An ArsR family transcriptional regulator poses a mixed chemical problem at this site: its helices expose leucine, isoleucine and phenylalanine side chains right beside polar and charged groups. A binder has to cover the oily surface while leaving those groups with partners or access to water. The candidates here are variants of a helical, 66-residue minibinder. All structures and outcomes are computed rather than measured, so real binding may differ.

Target sequence: MASADIAFDDAARCLAELGHPHRLQIFQLLIRAGDTGLAVGEIQRQLGIPKSTLAHHLAQLLAAGLMTQEREGRVQRCRIAAARASAFINFFVTGCEGLPGIEHLPV

Starting binder: PPNFSKKQAKRDIEIAESMDYLVEAMVEFLVREGVSPKEVERSERKLKEFGRAFKRFVKKNVIEQQ

This is the structural model for those sequences.
Amino acid sequence: MASADIAFDDAARCLAELGHPHRLQIFQLLIRAGDTGLAVGEIQRQLGIPKSTLAHHLAQLLAAGLMTQEREGRVQRCRIAAARASAFINFFVTGCEGLPGIEHLPV
Amino acid sequence: PPNFSKKQAKRDIEIAESMDYLVEAMVEFLVREGVSPKEVERSERKLKEFGRAFKRFVKKNVIEQQ
Repeated sequence: MASADIAFDDAARCLAELGHPHRLQIFQLLIRAGDTGLAVGEIQRQLGIPKSTLAHHLAQLLAAGLMTQEREGRVQRCRIAAARASAFINFFVTGCEGLPGIEHLPV
Repeated sequence: PPNFSKKQAKRDIEIAESMDYLVEAMVEFLVREGVSPKEVERSERKLKEFGRAFKRFVKKNVIEQQ
């Protein structure tokens, strides 16, 4: 099942995309919204940024697989891509245990 | 492409500056997904360790190298 495993390059790309303040803010909002998600207009109102700027950031998150976007009537609704977010987080949780220089060593 | 190493450095610095908030978001996600409190605590510890290591890496190898 591909959603449970994420390649190093995929994890690095997800990290890079989430390192931008607006994309990180969107990610947090979608986490808090859970399965309900948020309409694009709701995200825009909370961020207070131009529509074209938001569209760019949403496209980047969508391309990284960190969120989904579905048409519901006349609105576009964004939801966190939970399986992908889990795989991304787990990569760092498990990978950090095996990487040199990350562990604290006794004196 | 020209300026690739400068573009990478800028991106790494932005990630480092956002790292604490990113770790908070990842922990919040685990809580909302129903991960047990014990597993959340362990994961939070590991994510904070990663975050500290990443910030040290960027400080030493990106910022201090220019």

The binder's first helix lays I15, L22, M26 and F29 against the target, and its second contributes L47 and F50. Each trial modifies the best design so far, the incumbent, and is compared with it.

## Trial 1: K46R

K46R appears to impair predicted binding severely. K46, on the binder's second helix, rests against target V93, and with arginine there is no reliable bound pose. The charge is unchanged, so the broader end of arginine may be what fits poorly.

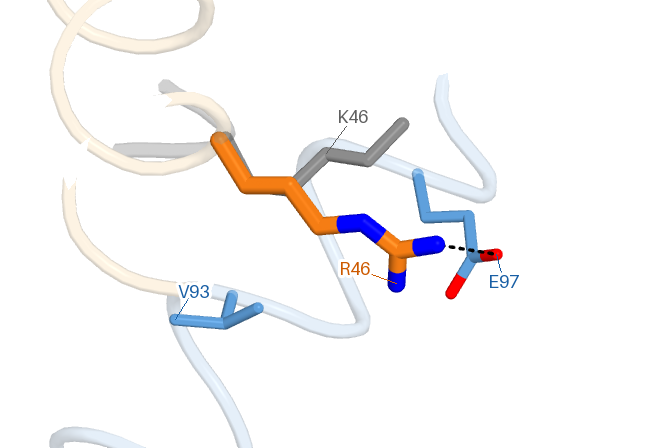
K46R beside target V93 and E97, with the old side chain in gray, the new one in orange and target residues in blue. Dashes in these pictures mark polar contacts in a single prediction; the discussion ignores those that don't recur across predictions.

## Trial 2: E14R

Computed against the incumbent, E14R is about flat for binding. On the first helix, glutamate only grazes target G19, and arginine only grazes G19 and H20. Such light contact may explain why reversing the charge matters so little. The substitution is not kept.

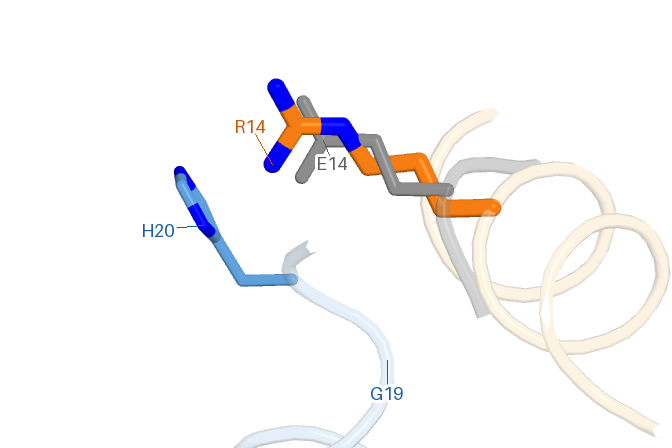
E14R beside target G19 and H20.

## Trial 3: E28Q/R32E

E28Q/R32E ranks worse than the incumbent in the prediction. Binder E28 forms a salt bridge with target R32, while the binder's own R32 touches target I31 and hydrogen-bonds to the backbone of target R32. The variant cannot be placed with confidence. Either substitution could disrupt this polar pairing.

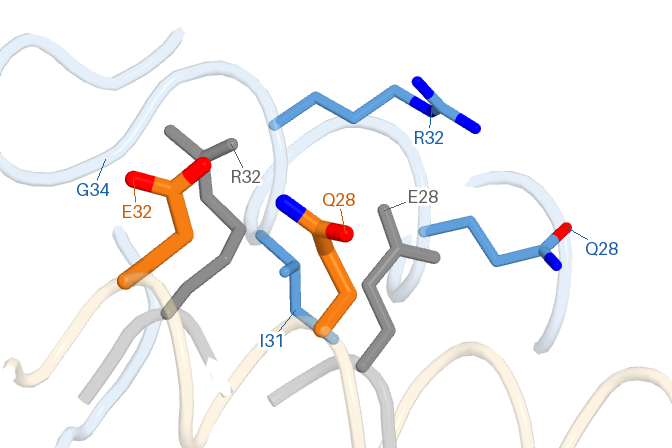
E28Q/R32E with target Q28, I31, R32 and G34.

## Trial 4: S43L/L47F

S43L/L47F may render the binder far less potent, according to the prediction. On the second helix, S43 meets target V93, and L47 nestles against I89, F92 and V93. Both replacements are larger, and the pose becomes uncertain, perhaps because this hydrophobic patch has little spare room.

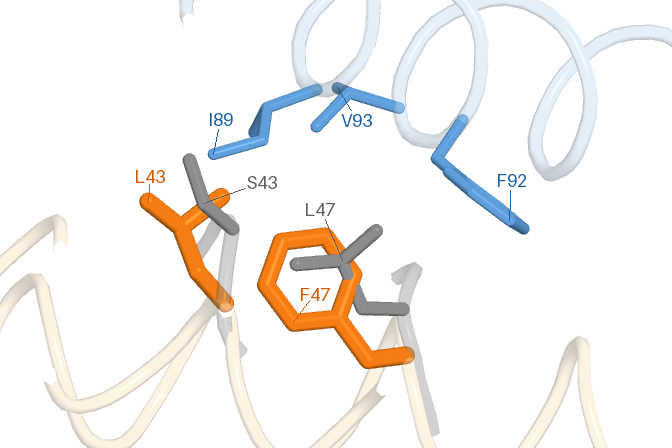
S43L/L47F with target I89, F92 and V93.

## Trial 5: E33W/L47Y

The predicted outcome of E33W/L47Y is a large loss of binding, with no dependable pose. Binder E33 only brushes target A82, whereas L47 sits on the hydrophobic patch. Tyrosine's ring and hydroxyl may suit that patch poorly, though the tryptophan could share the blame.

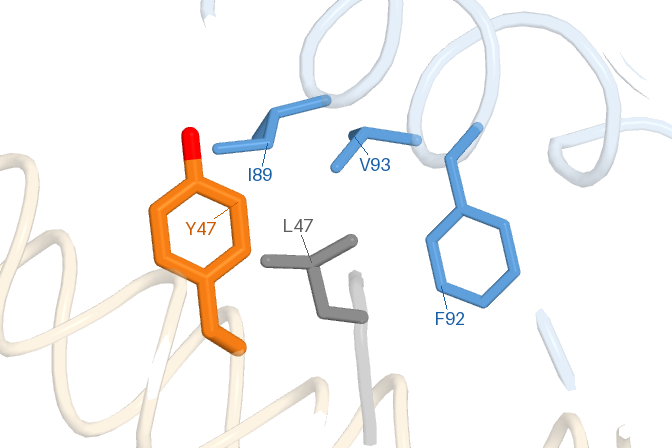
L47Y with target I89, F92 and V93.

## Trial 6: M26S/R52K

Following M26S/R52K, the binder is expected to hold much less tightly, and no clear pose emerges. Binder M26 lies against target F88 and I89, while binder R52 has no lasting contact. Trading a long nonpolar chain for small, polar serine is the likelier cause, although it is not tested alone.

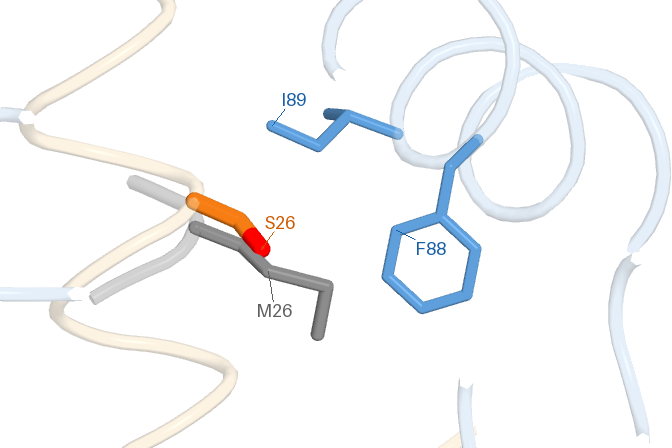
M26S with target F88 and I89.

## Trial 7: F50A

F50A appears to weaken modelled binding sharply. The binder's phenylalanine spans target L15, F92 and C96, and alanine leaves the complex without a settled arrangement. The ring probably acts as an anchor, covering surface that a methyl group cannot reach.

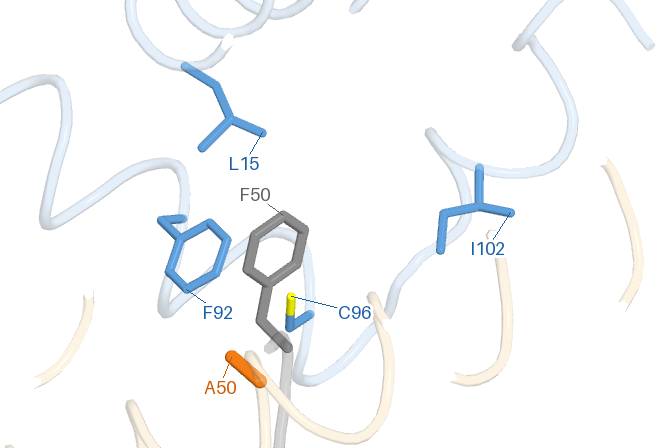
F50A with target L15, F92, C96 and I102.

## Trial 8: S18Q

Computed against the incumbent, still the starting design, S18Q is strongly positive for binding. Serine on the first helix hydrogen-bonds to the backbone of target G19, whereas glutamine lies against target P21. Its longer reach seems worth more than the original hydrogen bond. This variant becomes the incumbent.

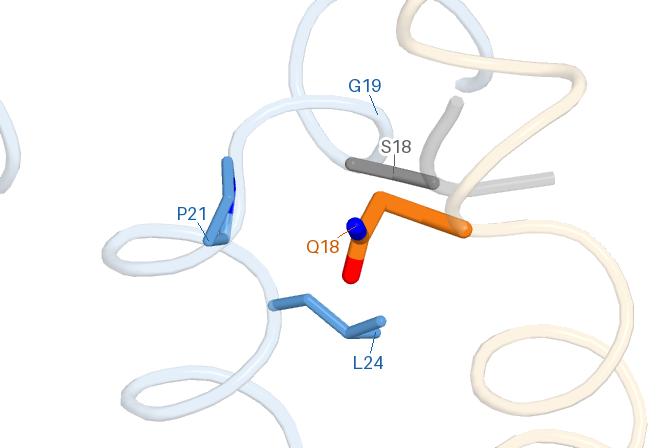
S18Q with target G19, P21 and L24.

## Trial 9: L47P/N61H

L47P/N61H comes out far worse in the prediction and has no trustworthy pose. Binder N61 makes no steady contact to begin with. Proline at 47 removes the leucine that meets target I89, F92 and V93, and it tends to break helices, making it the main suspect.

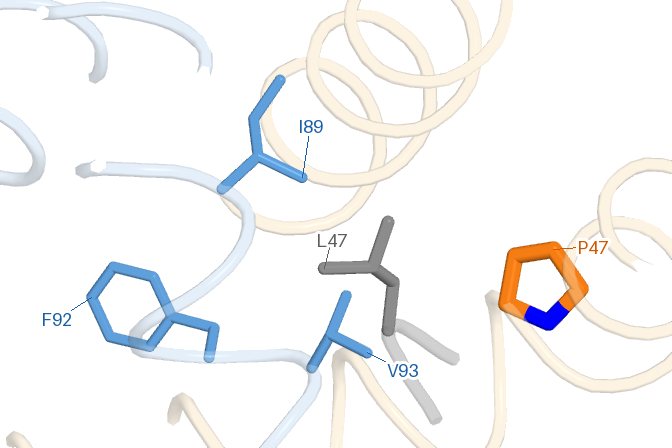
L47P, laid onto the earlier design's pose, with target I89, F92 and V93.

## Trial 10: R32Q/L47Y

R32Q/L47Y may make the binder much less potent, as modelled, and its placement is again unresolved. In the incumbent, binder R32 leans on target I31 and R32, and L47 covers the patch around target F92. Tyrosine at 47 has now fared badly with two different partners, which suggests that it is the problem.

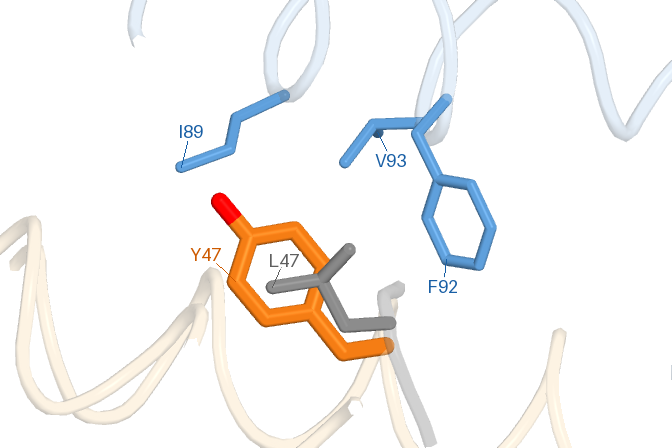
L47Y beside target I89, F92 and V93.

## Trial 11: E33N/K46Y

The computed outcome of E33N/K46Y is a steep drop in binding. Tyrosine keeps the lysine's contact with target V93 and adds E97, while binder position 33 loses its faint touch on A82. Elsewhere, binder A25 parts from target Q28, and binder F29 from target I80. The added bulk may shift the binder at the first helix's expense.

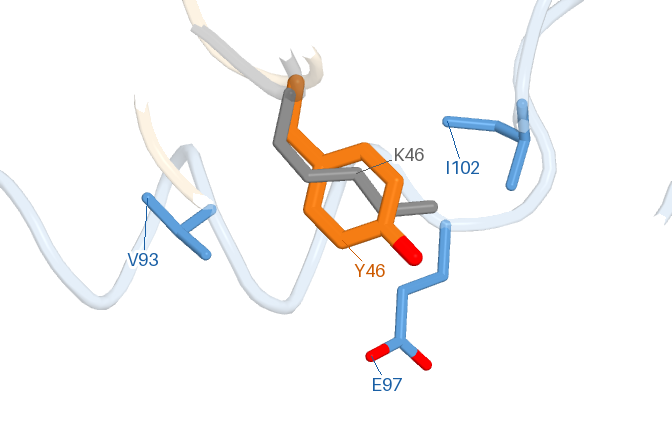
K46Y with target V93, E97 and I102.

## Trial 12: E14R/A53Y

Following E14R/A53Y, the binder is predicted to grip more tightly, and both substitutions are kept. Where glutamate skimmed target G19, arginine settles against G19, H20 and P21, despite the like charge of target R23 nearby. On the second helix, alanine hardly reached target I102, but tyrosine contacts I102 and E103 and hydrogen-bonds to their backbones. E14R alone was neutral, which hints at a role for tyrosine, but that comparison came before S18Q, so the credit stays uncertain.

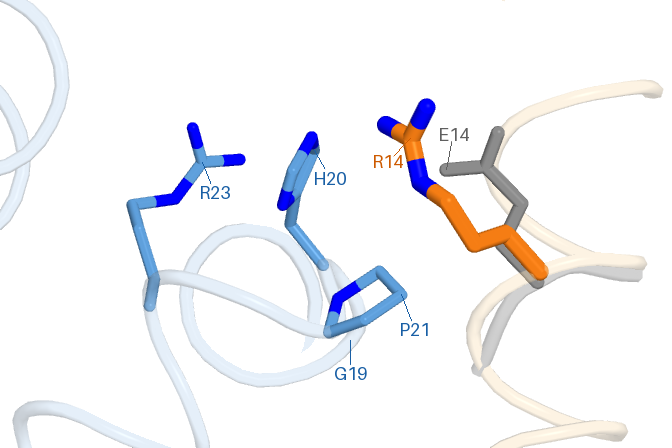
E14R with target G19, H20, P21 and R23.

## Trial 13: M26I

M26I appears to damage predicted binding badly, leaving no convincing pose. Isoleucine is hydrophobic, but it is shorter than methionine and branches near the backbone. Together with the serine variant, this suggests that target F88 and I89 call for methionine's reach and flexibility.

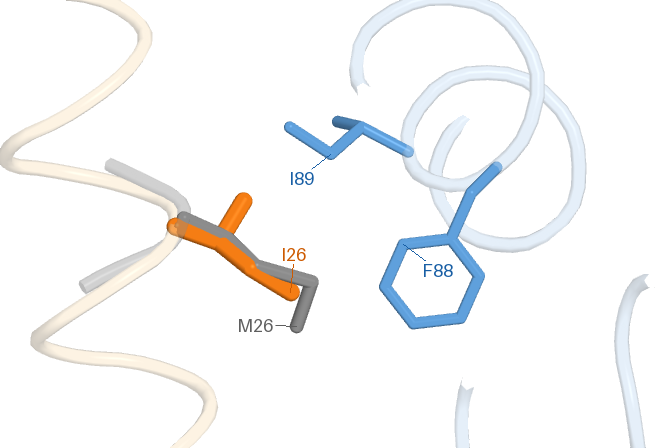
M26I with target F88 and I89.

## Trial 14: D12K/A25V

Computed against the incumbent, D12K/A25V is positive for binding, and the pair is carried forward. Both sit on the first helix. Lysine rests on target V107, which aspartate scarcely met, and valine extends alanine's contact with target Q28 to L24 and F27, plausibly filling a small hollow.

Binder I15 also gains target V107, and binder Y21 gains L24 and a hydrogen bond to Q28. In exchange, binder R11 leaves target A16, F50 leaves target L105, and Y53 loses its hydrogen bond to target I102. Neither substitution can claim the gain alone.

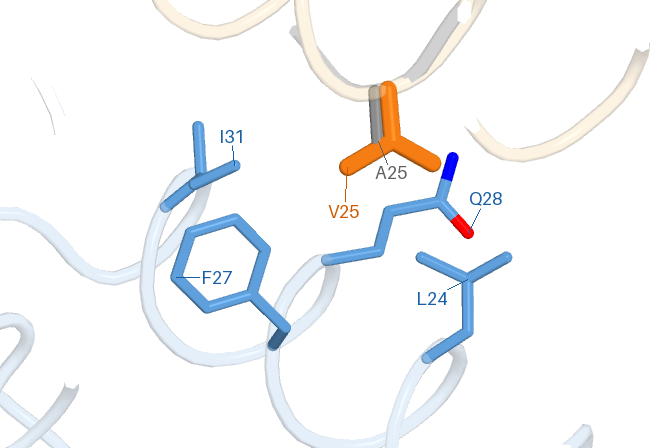
A25V with target L24, F27, Q28 and I31.

## Trial 15: F29M/Y53A

F29M/Y53A ranks about level in the prediction, so the incumbent stays. Methionine keeps the ring's contacts with target I31, I80, A82, A85 and I89, missing only S86, and alanine still meets target I102. Binder F50 regains target L105 as L47 loses target I89. Neither replaced ring seems essential here, though opposing effects could cancel.

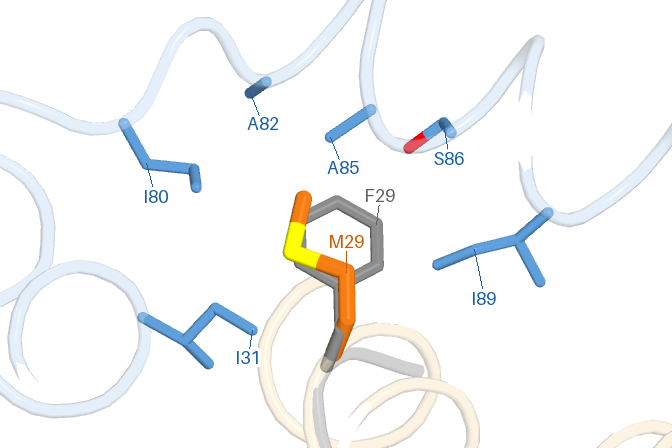
F29M with target I31, I80, A82, A85, S86 and I89.

## Trial 16: V25L/E28D

V25L/E28D may leave the binder less potent, by the prediction. Leucine touches the same target residues as valine: L24, F27 and Q28. Aspartate merely brushes target I31, giving up glutamate's salt bridge to target R32 and hydrogen bond to target Q28. It has the same charge but is probably too short, although leucine's bulk may also matter.

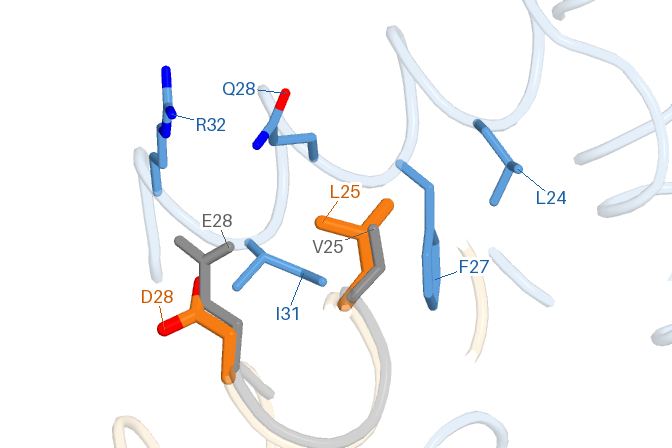
V25L/E28D with target L24, F27, Q28, I31 and R32.

## Trial 17: Q18N/F57W

The expected outcome of Q18N/F57W is no real change in binding, and the pair is not kept. Asparagine retains glutamine's contact with target P21 but drops G19. On the second helix, tryptophan adds target I102 to phenylalanine's contact with E103. These differences may be minor, or may offset each other.

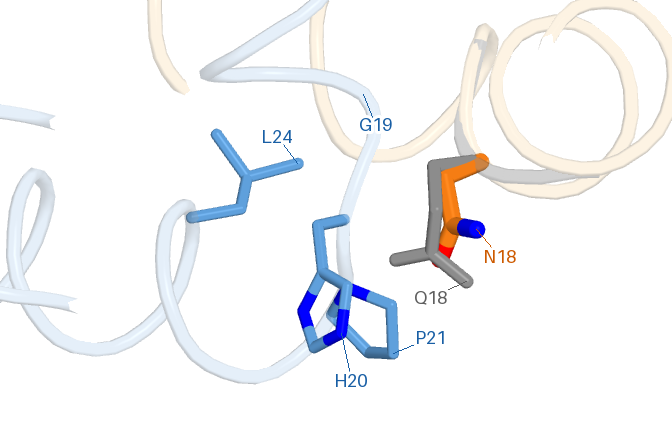
Q18N with target G19, H20, P21 and L24.

## Trial 18: Q18Y/V25E

Following Q18Y/V25E, the binder is predicted to attach far less tightly, with no credible pose. Tyrosine may crowd target G19 and P21, where glutamine fits. Glutamate brings a charge to valine's place beside target L24 and F27, where shedding water would be costly. Either could be responsible.

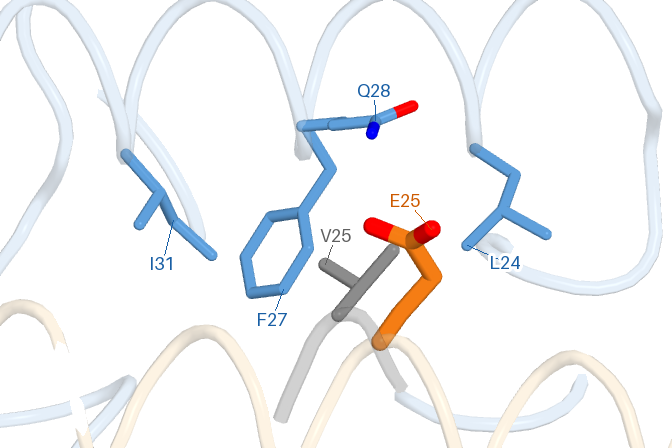
V25E with target L24, F27, Q28 and I31.

## What this target wants

The best design of the series comes from trial 14 and carries D12K/E14R/S18Q/A25V/A53Y. It ranks far above the start, with a confidently predicted interface.

Final binder: PPNFSKKQAKRKIRIAEQMDYLVEVMVEFLVREGVSPKEVERSERKLKEFGRYFKRFVKKNVIEQQ

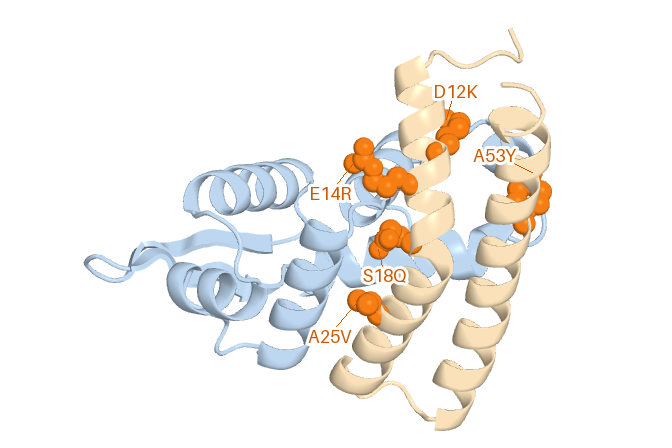
The final complex, with the target in pale blue, the binder in pale orange and side chains that differ from the start as orange spheres.

The predictions favor a closely fitted hydrophobic core: flexible methionine at binder position 26 against target F88 and I89, leucine at 47 against I89, F92 and V93, and phenylalanine at 50 against L15, F92 and C96. Position 29 takes a large nonpolar side chain, and 25 suits a compact one such as valine.

Around that core, they favor an amide at binder position 18, reaching target P21, and glutamine there is the clearest single gain. They also favor glutamate at 28, long enough to pair with target R32, and lysine at 46 beside target V93. Binder positions 14, 53 and 57 look more tolerant.

The clearest changes to avoid are arginine at 46, isoleucine at 26 and alanine at 50. Paired substitutions also argue, less directly, against rings or proline at 47, serine at 26, tyrosine at 18 or 46, a negative charge at 25, and shortening or neutralizing the acid at 28.